User: The target is a BrnT family toxin from Alphaproteobacteria: MKIAFDPAKDASNIAKHGLSLGGFHGFDTDVVAIVDDRFDYGETRFQARGRINGIGYCVIYVETDEGVRVISVRRAHDKEMRRYE
The starting binder is a nanobody: QVQLQESGGGLVQAGGSLRLSCTYSGQRVIILRMGWFRQAPGKERETVATILMHIRVTQYADAVKGRFTISRDNAKDTVYLEMNSLKPEDTAVYYCASRTVGSPPGEYDNWGQGTQVTVSS

Predicted starting complex, target first:
């Protein structure tokens, strides 16, 4: 399975959130995804919120024929996590 | 090719619980997503719950959210569907399916034979 990302999106994510997309390798527990329909992206994007080493993250991704392509990763505070946990 | 075997179906009263199991046989192909589907008589097959195996992301049909939980046990090569607070409308044949590397998203390329779940009033 491939966890891919666009280098331009990675640079943008580091600039915005201080996190590399290449650092995401999955969540520590099973978490629910929802469709990200905030905009028309021209593709189906999903949001998932979960914990990695106790820290909450929100990840946006697209499914591919080889796995996933990660669009963004940011930290999610406990208030946000409670809405989705 | 992945081989899938469901078990755990049966007859249960409304409000009861069941756990379905789907054992997948080791193959040289990589499984990306597993799912549970169901088909009631006279209805189209519908998605119940799915799990993206690598990053641990799940999705549920609205009708089962909060009542059903998909999970996996990698040591036993098994995916489960825990079904709680069962209703008569959950009555269906339940199928396990897998999507492997190379298959388009949303297309499942291996299916089990199905297990009957019957919920009585």
């Amino acid at each position: 399975m491939k966890i891919a990302f666009d280098p331009a999106k990675d640079a943008s994510n580091i600039a915005k959130h201080g996190l590399s997309l290449g650092g995401f390798h999955g969540f520590d527990t099973d978490v629910v995804a929802i469709v990200d329909d905030r905009f028309d992206y021209g593709e189906t994007r999903f949001q998932a919120r979960g914990r990695i080493n106790g820290i909450g993250y929100c990840v946006i991704y697209v499914e591919t024929d080889e796995g996933v392509r990660v669009i963004s990763v940011r930290r999610a505070h406990d208030k946000e996590m409670r809405r989705y946990e | 090719q992945v081989q899938l075997q469901e078990s755990g179906g049966g007859l249960v009263q409304a409000g009861g619980s069941l756990r379905l199991s789907c054992t997948y046989s080791g193959q040289r192909v990589i499984i990306l997503r597993m799912g549970w589907f169901r088909q009631a008589p006279g209805k189209e097959r519908e998605t119940v719950a799915t799990i993206l195996m690598h990053i641990r992301v799940t999705q549920y049909a609205d009708a089962v959210k909060g009542r059903f939980t998909i999970s996996r046990d990698n040591a036993k090569d098994t995916v489960y569907l825990e079904m709680n607070s069962l209703k008569p409308e959950d009555t269906a044949v339940y199928y396990c399916a897998s999507r492997t590397v190379g298959s388009p998203p949303g297309e499942y390329d291996n299916w089990g034979q199905g297990t009957q779940v019957t919920v009585s009033s």
Where do they meet?

Model: All structures and binding effects here are computed, and none is a laboratory measurement. Numbering is sequential along each chain, not by an antibody scheme.

The binder's CDR2 pairs backbone to backbone with the target strand from Val31 to Ala33, beside hydrophobic target residues including Ile3, Phe24 and Phe27. CDR1 and CDR3 meet an acidic stretch of the target, from Glu63 to Glu66.

User: For the first trial, predict the direction in which the binder mutation Arg56→Tyr shifts affinity.

Model: Downward; predicted affinity drops, so the starting design remains the baseline. Arginine lies along target Asp28, Thr29 and Asp30, hydrogen bonding to the Asp28 backbone and forming a salt bridge with Asp30. Tyrosine keeps only contact with Asp30 and the backbone bond to target Val31. A neutral ring probably suits this acidic loop less well.

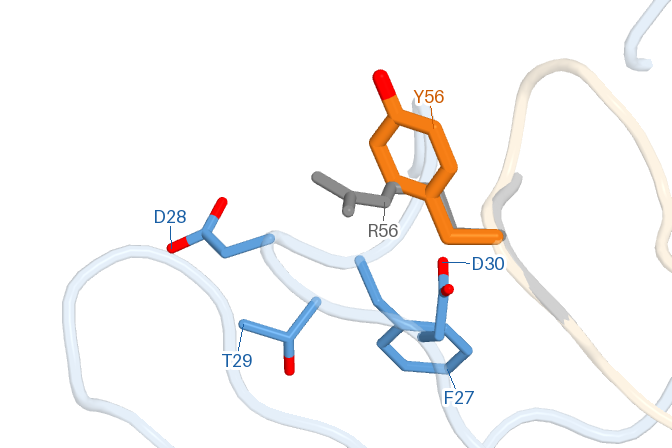
Arg56→Tyr, with the old side chain gray, the new one orange and target residues Phe27 to Asp30 blue. These views use one predicted model apiece and draw its polar contacts as dashes; the text follows the consensus of the predictions, so the two can differ.

User: For the Met53→Leu variant, which way does binding move?

Model: Upward: modelled binding improves, and Leu53 joins the baseline. Neither side chain at this CDR2 position holds a steady contact with the target. Elsewhere, binder Ile30 eases away from target Met1, and binder Val57 from target Ala48. The contacts do not explain the gain.

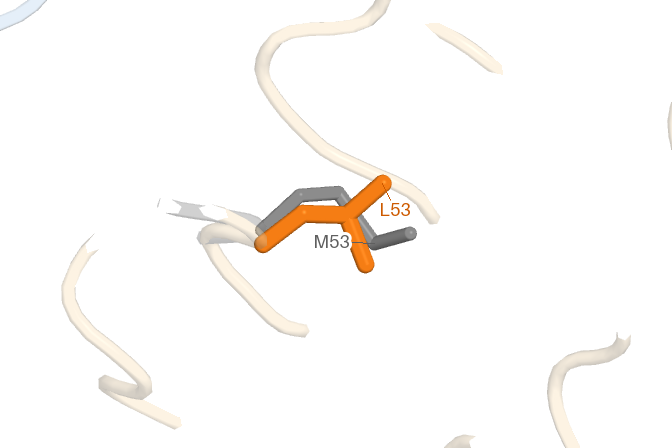
Met53→Leu, with no target residue near enough to draw.

User: Arg99→Tyr: keep or toss, binding-wise?

Model: Toss; predicted binding is far worse. In CDR3, arginine forms a salt bridge with target Glu63 and a hydrogen bond to the backbone of target Thr64. Tyrosine makes neither and only grazes target Asp65, while binder Pro105 loses its hold on Glu63 and Thr64. The arginine seems to anchor this part of the loop.

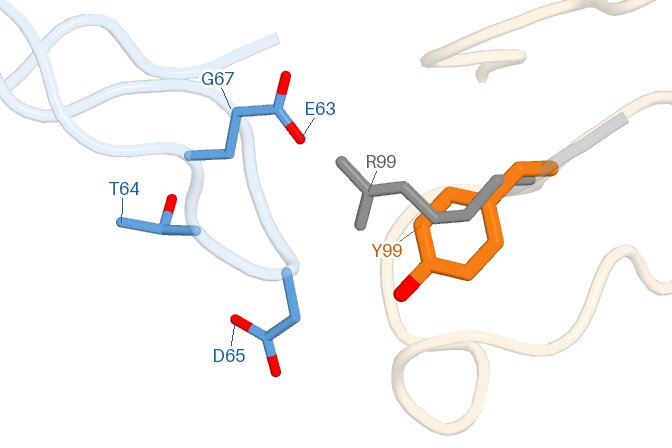
Arg99→Tyr beside target Glu63, Thr64, Asp65 and Gly67.

User: What does Ile51→Gly/Arg56→Ile do to affinity?

Model: It lowers predicted affinity sharply, so both are dropped. In the baseline, Ile51 skims target Asp30 and Arg56 grips that acidic loop. The variant cannot be placed reliably, so its contacts are unknown. Glycine may loosen CDR2, and isoleucine cannot form a salt bridge, but their effects are not separated here.

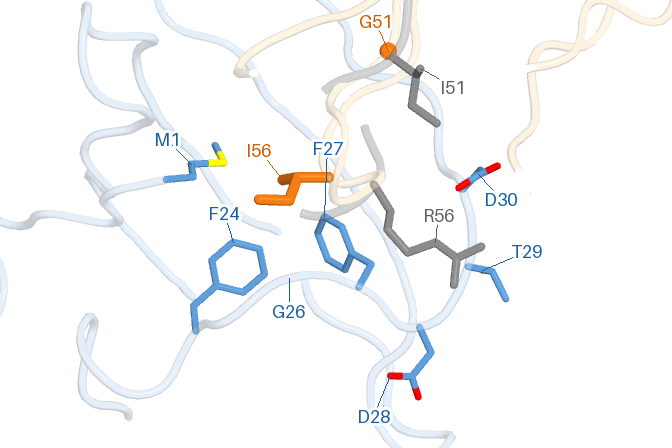
Ile51→Gly/Arg56→Ile laid onto the earlier pose, with target residues including Phe27, Asp28 and Asp30.

User: Predict the shift in affinity for Arg56→Lys/Pro105→Leu.

Model: Downward; affinity is expected to drop, and the baseline stands. Lysine retains the hydrogen bonds to the backbone of target Asp28 and Val31 but loses the salt bridge with target Asp30, which pairs with binder Arg72 instead. In CDR3, Leu105 rests against target Glu63 and Thr64 as proline does. Positive charge alone may not suffice at position 56, though the leucine could also be responsible.

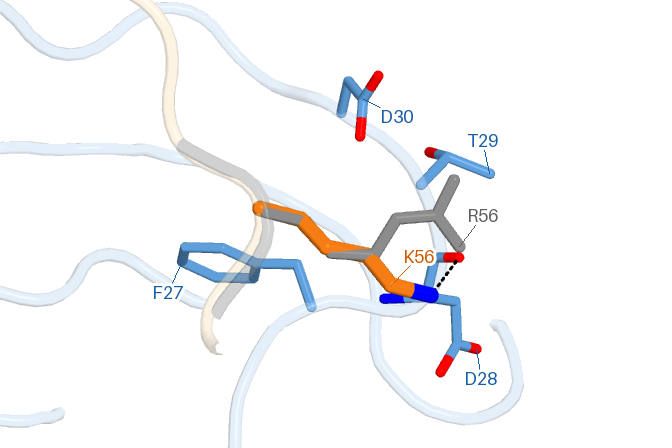
Arg56→Lys beside target Phe27, Asp28, Thr29 and Asp30.

User: For Thr58→Tyr, indicate the direction of any change in binding.

Model: Downward: computed binding deteriorates greatly, so threonine stays. Both residues pair with the backbone of target Val31 and Ala33. Tyrosine adds a hydrogen bond to target Asp30 and lies across Asp30 to Val32, but gives up threonine's extra bond to the Val31 backbone. Binder Ile55 also loses its contact with target Ile3 and its backbone bond to target Phe27. The bulky ring may gain its contacts by unseating the rest of CDR2.

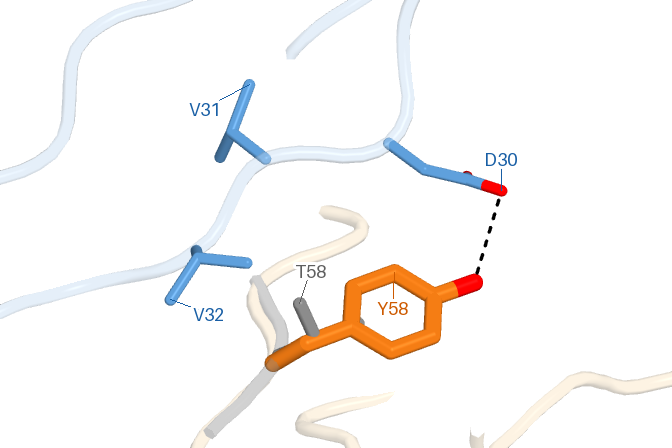
Thr58→Tyr beside target Asp30, Val31 and Val32.

User: Val101→Glu: keep or toss?

Model: Keep; predicted binding improves, making this the baseline. Valine in CDR3 only brushes target Asp65 and Glu66, whereas glutamate settles against Glu66. Binder Val57 also gains contact with target Ala48 and Tyr61. An acid beside acids offers no charge attraction, so a better overall fit is the more plausible cause.

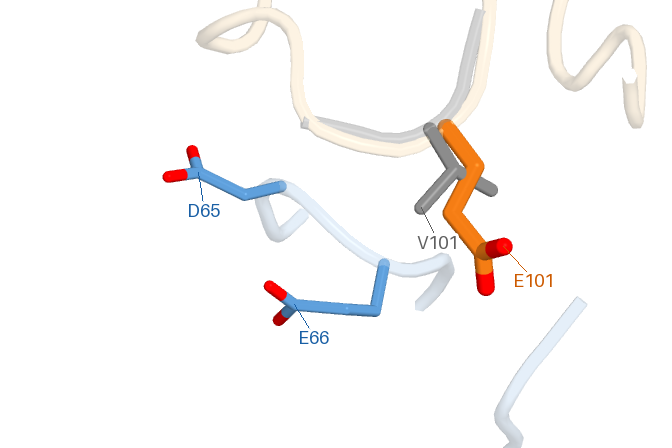
Val101→Glu beside target Asp65 and Glu66.

User: What does Arg33→Lys/Ser103→Thr do to affinity?

Model: It raises predicted affinity, and both enter the baseline. Lys33 in CDR1 preserves the salt bridge with target Glu63 and also fits closely against that residue. Position 103 in CDR3 stays at the fringe of target Asp65. The contacts point toward lysine, but this trial cannot assign the credit.

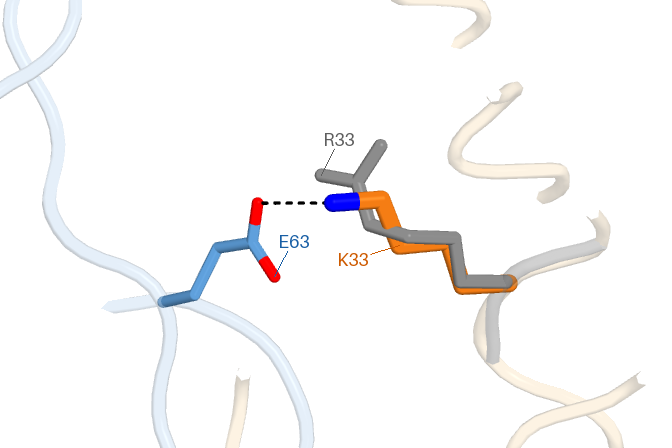
Arg33→Lys beside target Glu63.

User: Predict which way Val57→Lys shifts affinity.

Model: Steeply downward in the predictions, so valine stays. This CDR2 residue nestles among target Phe27, Ala33, Ala48 and Tyr61, while the lysine variant has no dependable bound arrangement. Burying a long, charged side chain in that hydrophobic patch is probably costly.

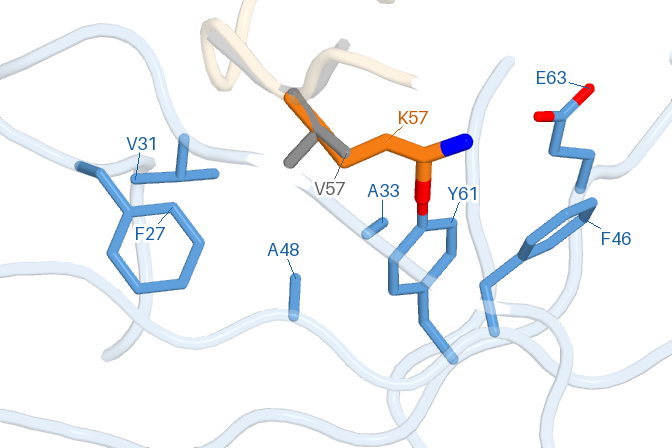
Val57→Lys with target residues including Phe27, Ala33, Ala48 and Tyr61.

User: For the Leu52→Phe variant, does binding change in either direction?

Model: No real change is predicted, and the baseline keeps leucine. From CDR2, leucine lightly touches target Met1, Tyr61, Glu63 and Val68. Phenylalanine presses more fully on Met1, Glu63, Gly67 and Val68. Binder Glu101 gains a hydrogen bond to the Met1 backbone, and binder Ile55 trades target Ile3 for Tyr61. The added contact brings no evident benefit.

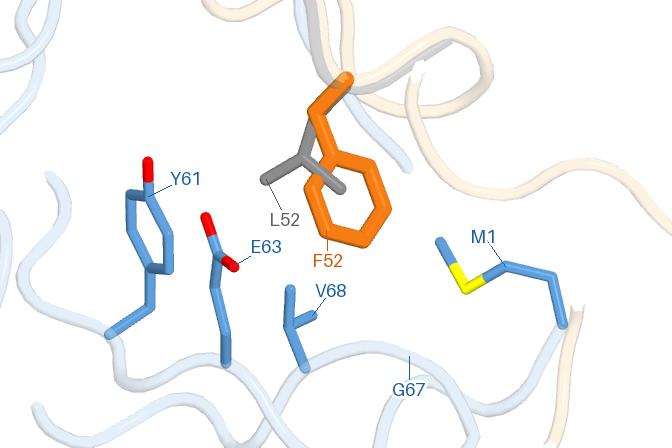
Leu52→Phe among target Met1, Tyr61, Glu63, Gly67 and Val68.

User: Thr103→Val: keep or toss?

Model: Either; modelled binding is about the same, and threonine stays. Both similarly sized side chains scarcely reach target Asp65, suggesting that the hydroxyl matters little.

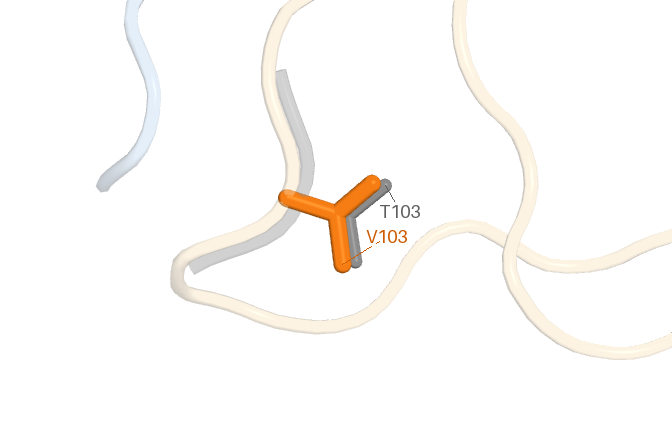
Thr103→Val, with no target residue close enough to show.

User: What does Thr100→Ser do to affinity?

Model: Nothing meaningful; predicted affinity holds steady, as does the baseline. Threonine in CDR3 grazes target Asp65 and serine makes no lasting contact, so there seems little to lose.

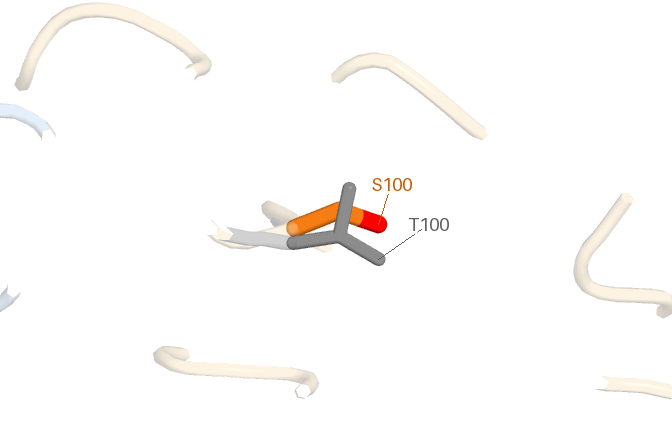
Thr100→Ser, with no target residue within drawing range.

User: Predict the direction of the affinity shift for Leu52→His.

Model: Neither direction; affinity is expected to stay similar, and leucine remains. Of leucine's light contacts, histidine retains only target Val68. Binder Ile55 and Glu101 change contacts as they do with Phe52, and binder Val57 loses target Ala48. Position 52 appears to tolerate quite different side chains.

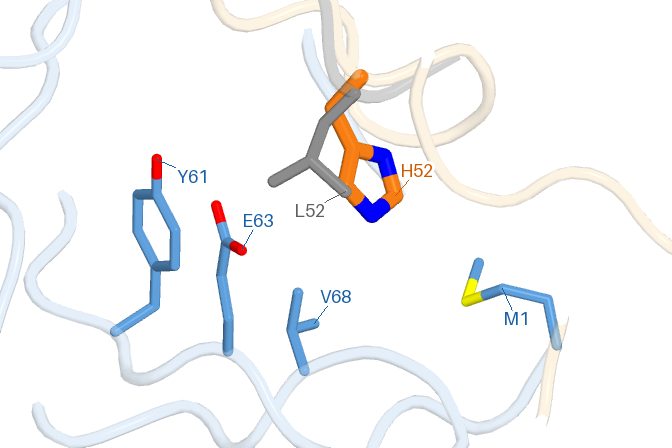
Leu52→His among target Met1, Tyr61, Glu63 and Val68.

User: For Ile30→Phe, indicate any change in binding.

Model: Essentially none is computed, so the baseline is unchanged. Isoleucine in CDR1 only skims target Met1, and the larger ring finds no stable contact, as might be expected at the rim of an interface.

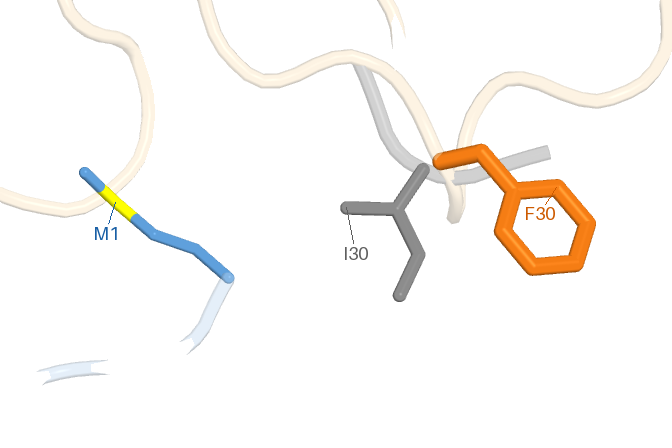
Ile30→Phe near target Met1.

User: Leu52→Asp/Ile55→Arg: keep or toss?

Model: Toss; predicted binding worsens greatly. Arg55 keeps isoleucine's contacts with target Met1, Ile3, Phe24 and Gly26 and the backbone bond to Phe27, and adds Val68. Asp52 just brushes Met1 and Val68, while binder Arg99 loses its salt bridge with target Glu63. A charge in hydrophobic surroundings, a new acid near Glu63, or both could be responsible.

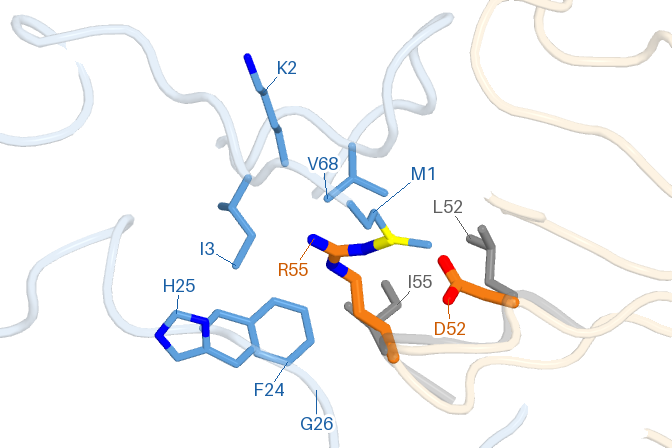
Leu52→Asp/Ile55→Arg with target residues including Met1, Ile3, Phe24 and Val68.

User: What does Glu101→Asp do to affinity?

Model: Very little, by prediction, so glutamate stays. The shorter aspartate swaps close contact with target Glu66 for a glancing touch on Asp65 and Glu66. That suggests the Glu66 contact alone does not explain glutamate's advantage over valine.

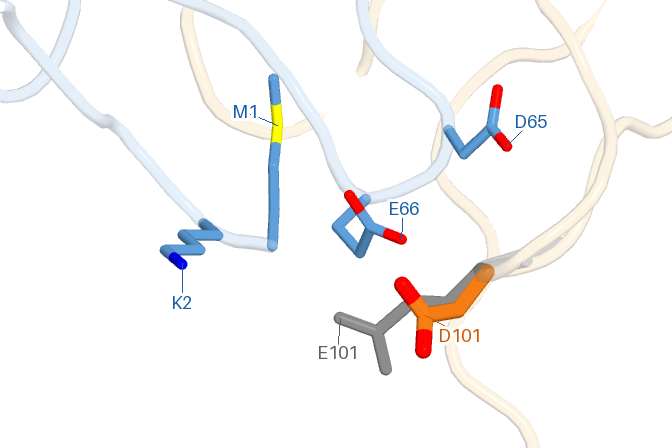
Glu101→Asp with target Met1, Lys2, Asp65 and Glu66.

User: Predict how Val57→Ile shifts affinity.

Model: Neither way; computed affinity is about level, and valine is retained. Isoleucine meets the same target residues, Phe27, Ala33, Ala48 and Tyr61. The patch apparently accepts an extra carbon far more readily than lysine's charge.

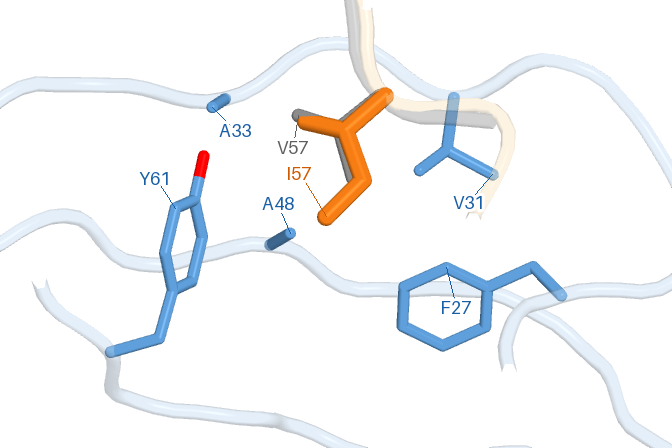
Val57→Ile among target Phe27, Val31, Ala33, Ala48 and Tyr61.

User: Which design is best overall?

Model: The one carrying Arg33→Lys/Met53→Leu/Val101→Glu/Ser103→Thr: QVQLQESGGGLVQAGGSLRLSCTYSGQRVIILKMGWFRQAPGKERETVATILLHIRVTQYADAVKGRFTISRDNAKDTVYLEMNSLKPEDTAVYYCASRTEGTPPGEYDNWGQGTQVTVSS
It is predicted to bind far better than the start, with a confidently modelled interface.

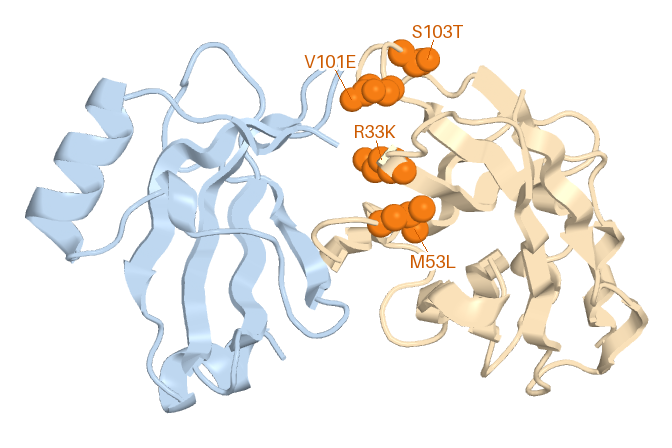
The final complex, with the target pale blue, the binder pale orange and side chains that differ from the start as orange spheres.

User: What does this target want from a binder?

Model: The predictions favor a CDR2 that pairs with the target strand at Val31 and Ala33. On the binder, that means compact threonine at 58, valine or isoleucine at 57, probably a hydrophobic residue at 55, and arginine at 56 to engage target Asp28 and Asp30. They also favor positive partners for target Glu63, supplied by binder Lys33 and Arg99. Leucine at 53 and an acid at 101 help for less clear reasons, while binder positions 30, 52, 100 and 103 tolerate the single mutations tried.

The predictions argue against replacing the arginines at 56 and 99, placing a bulky ring at 58, or introducing charge at 57 or at 52 and 55 together.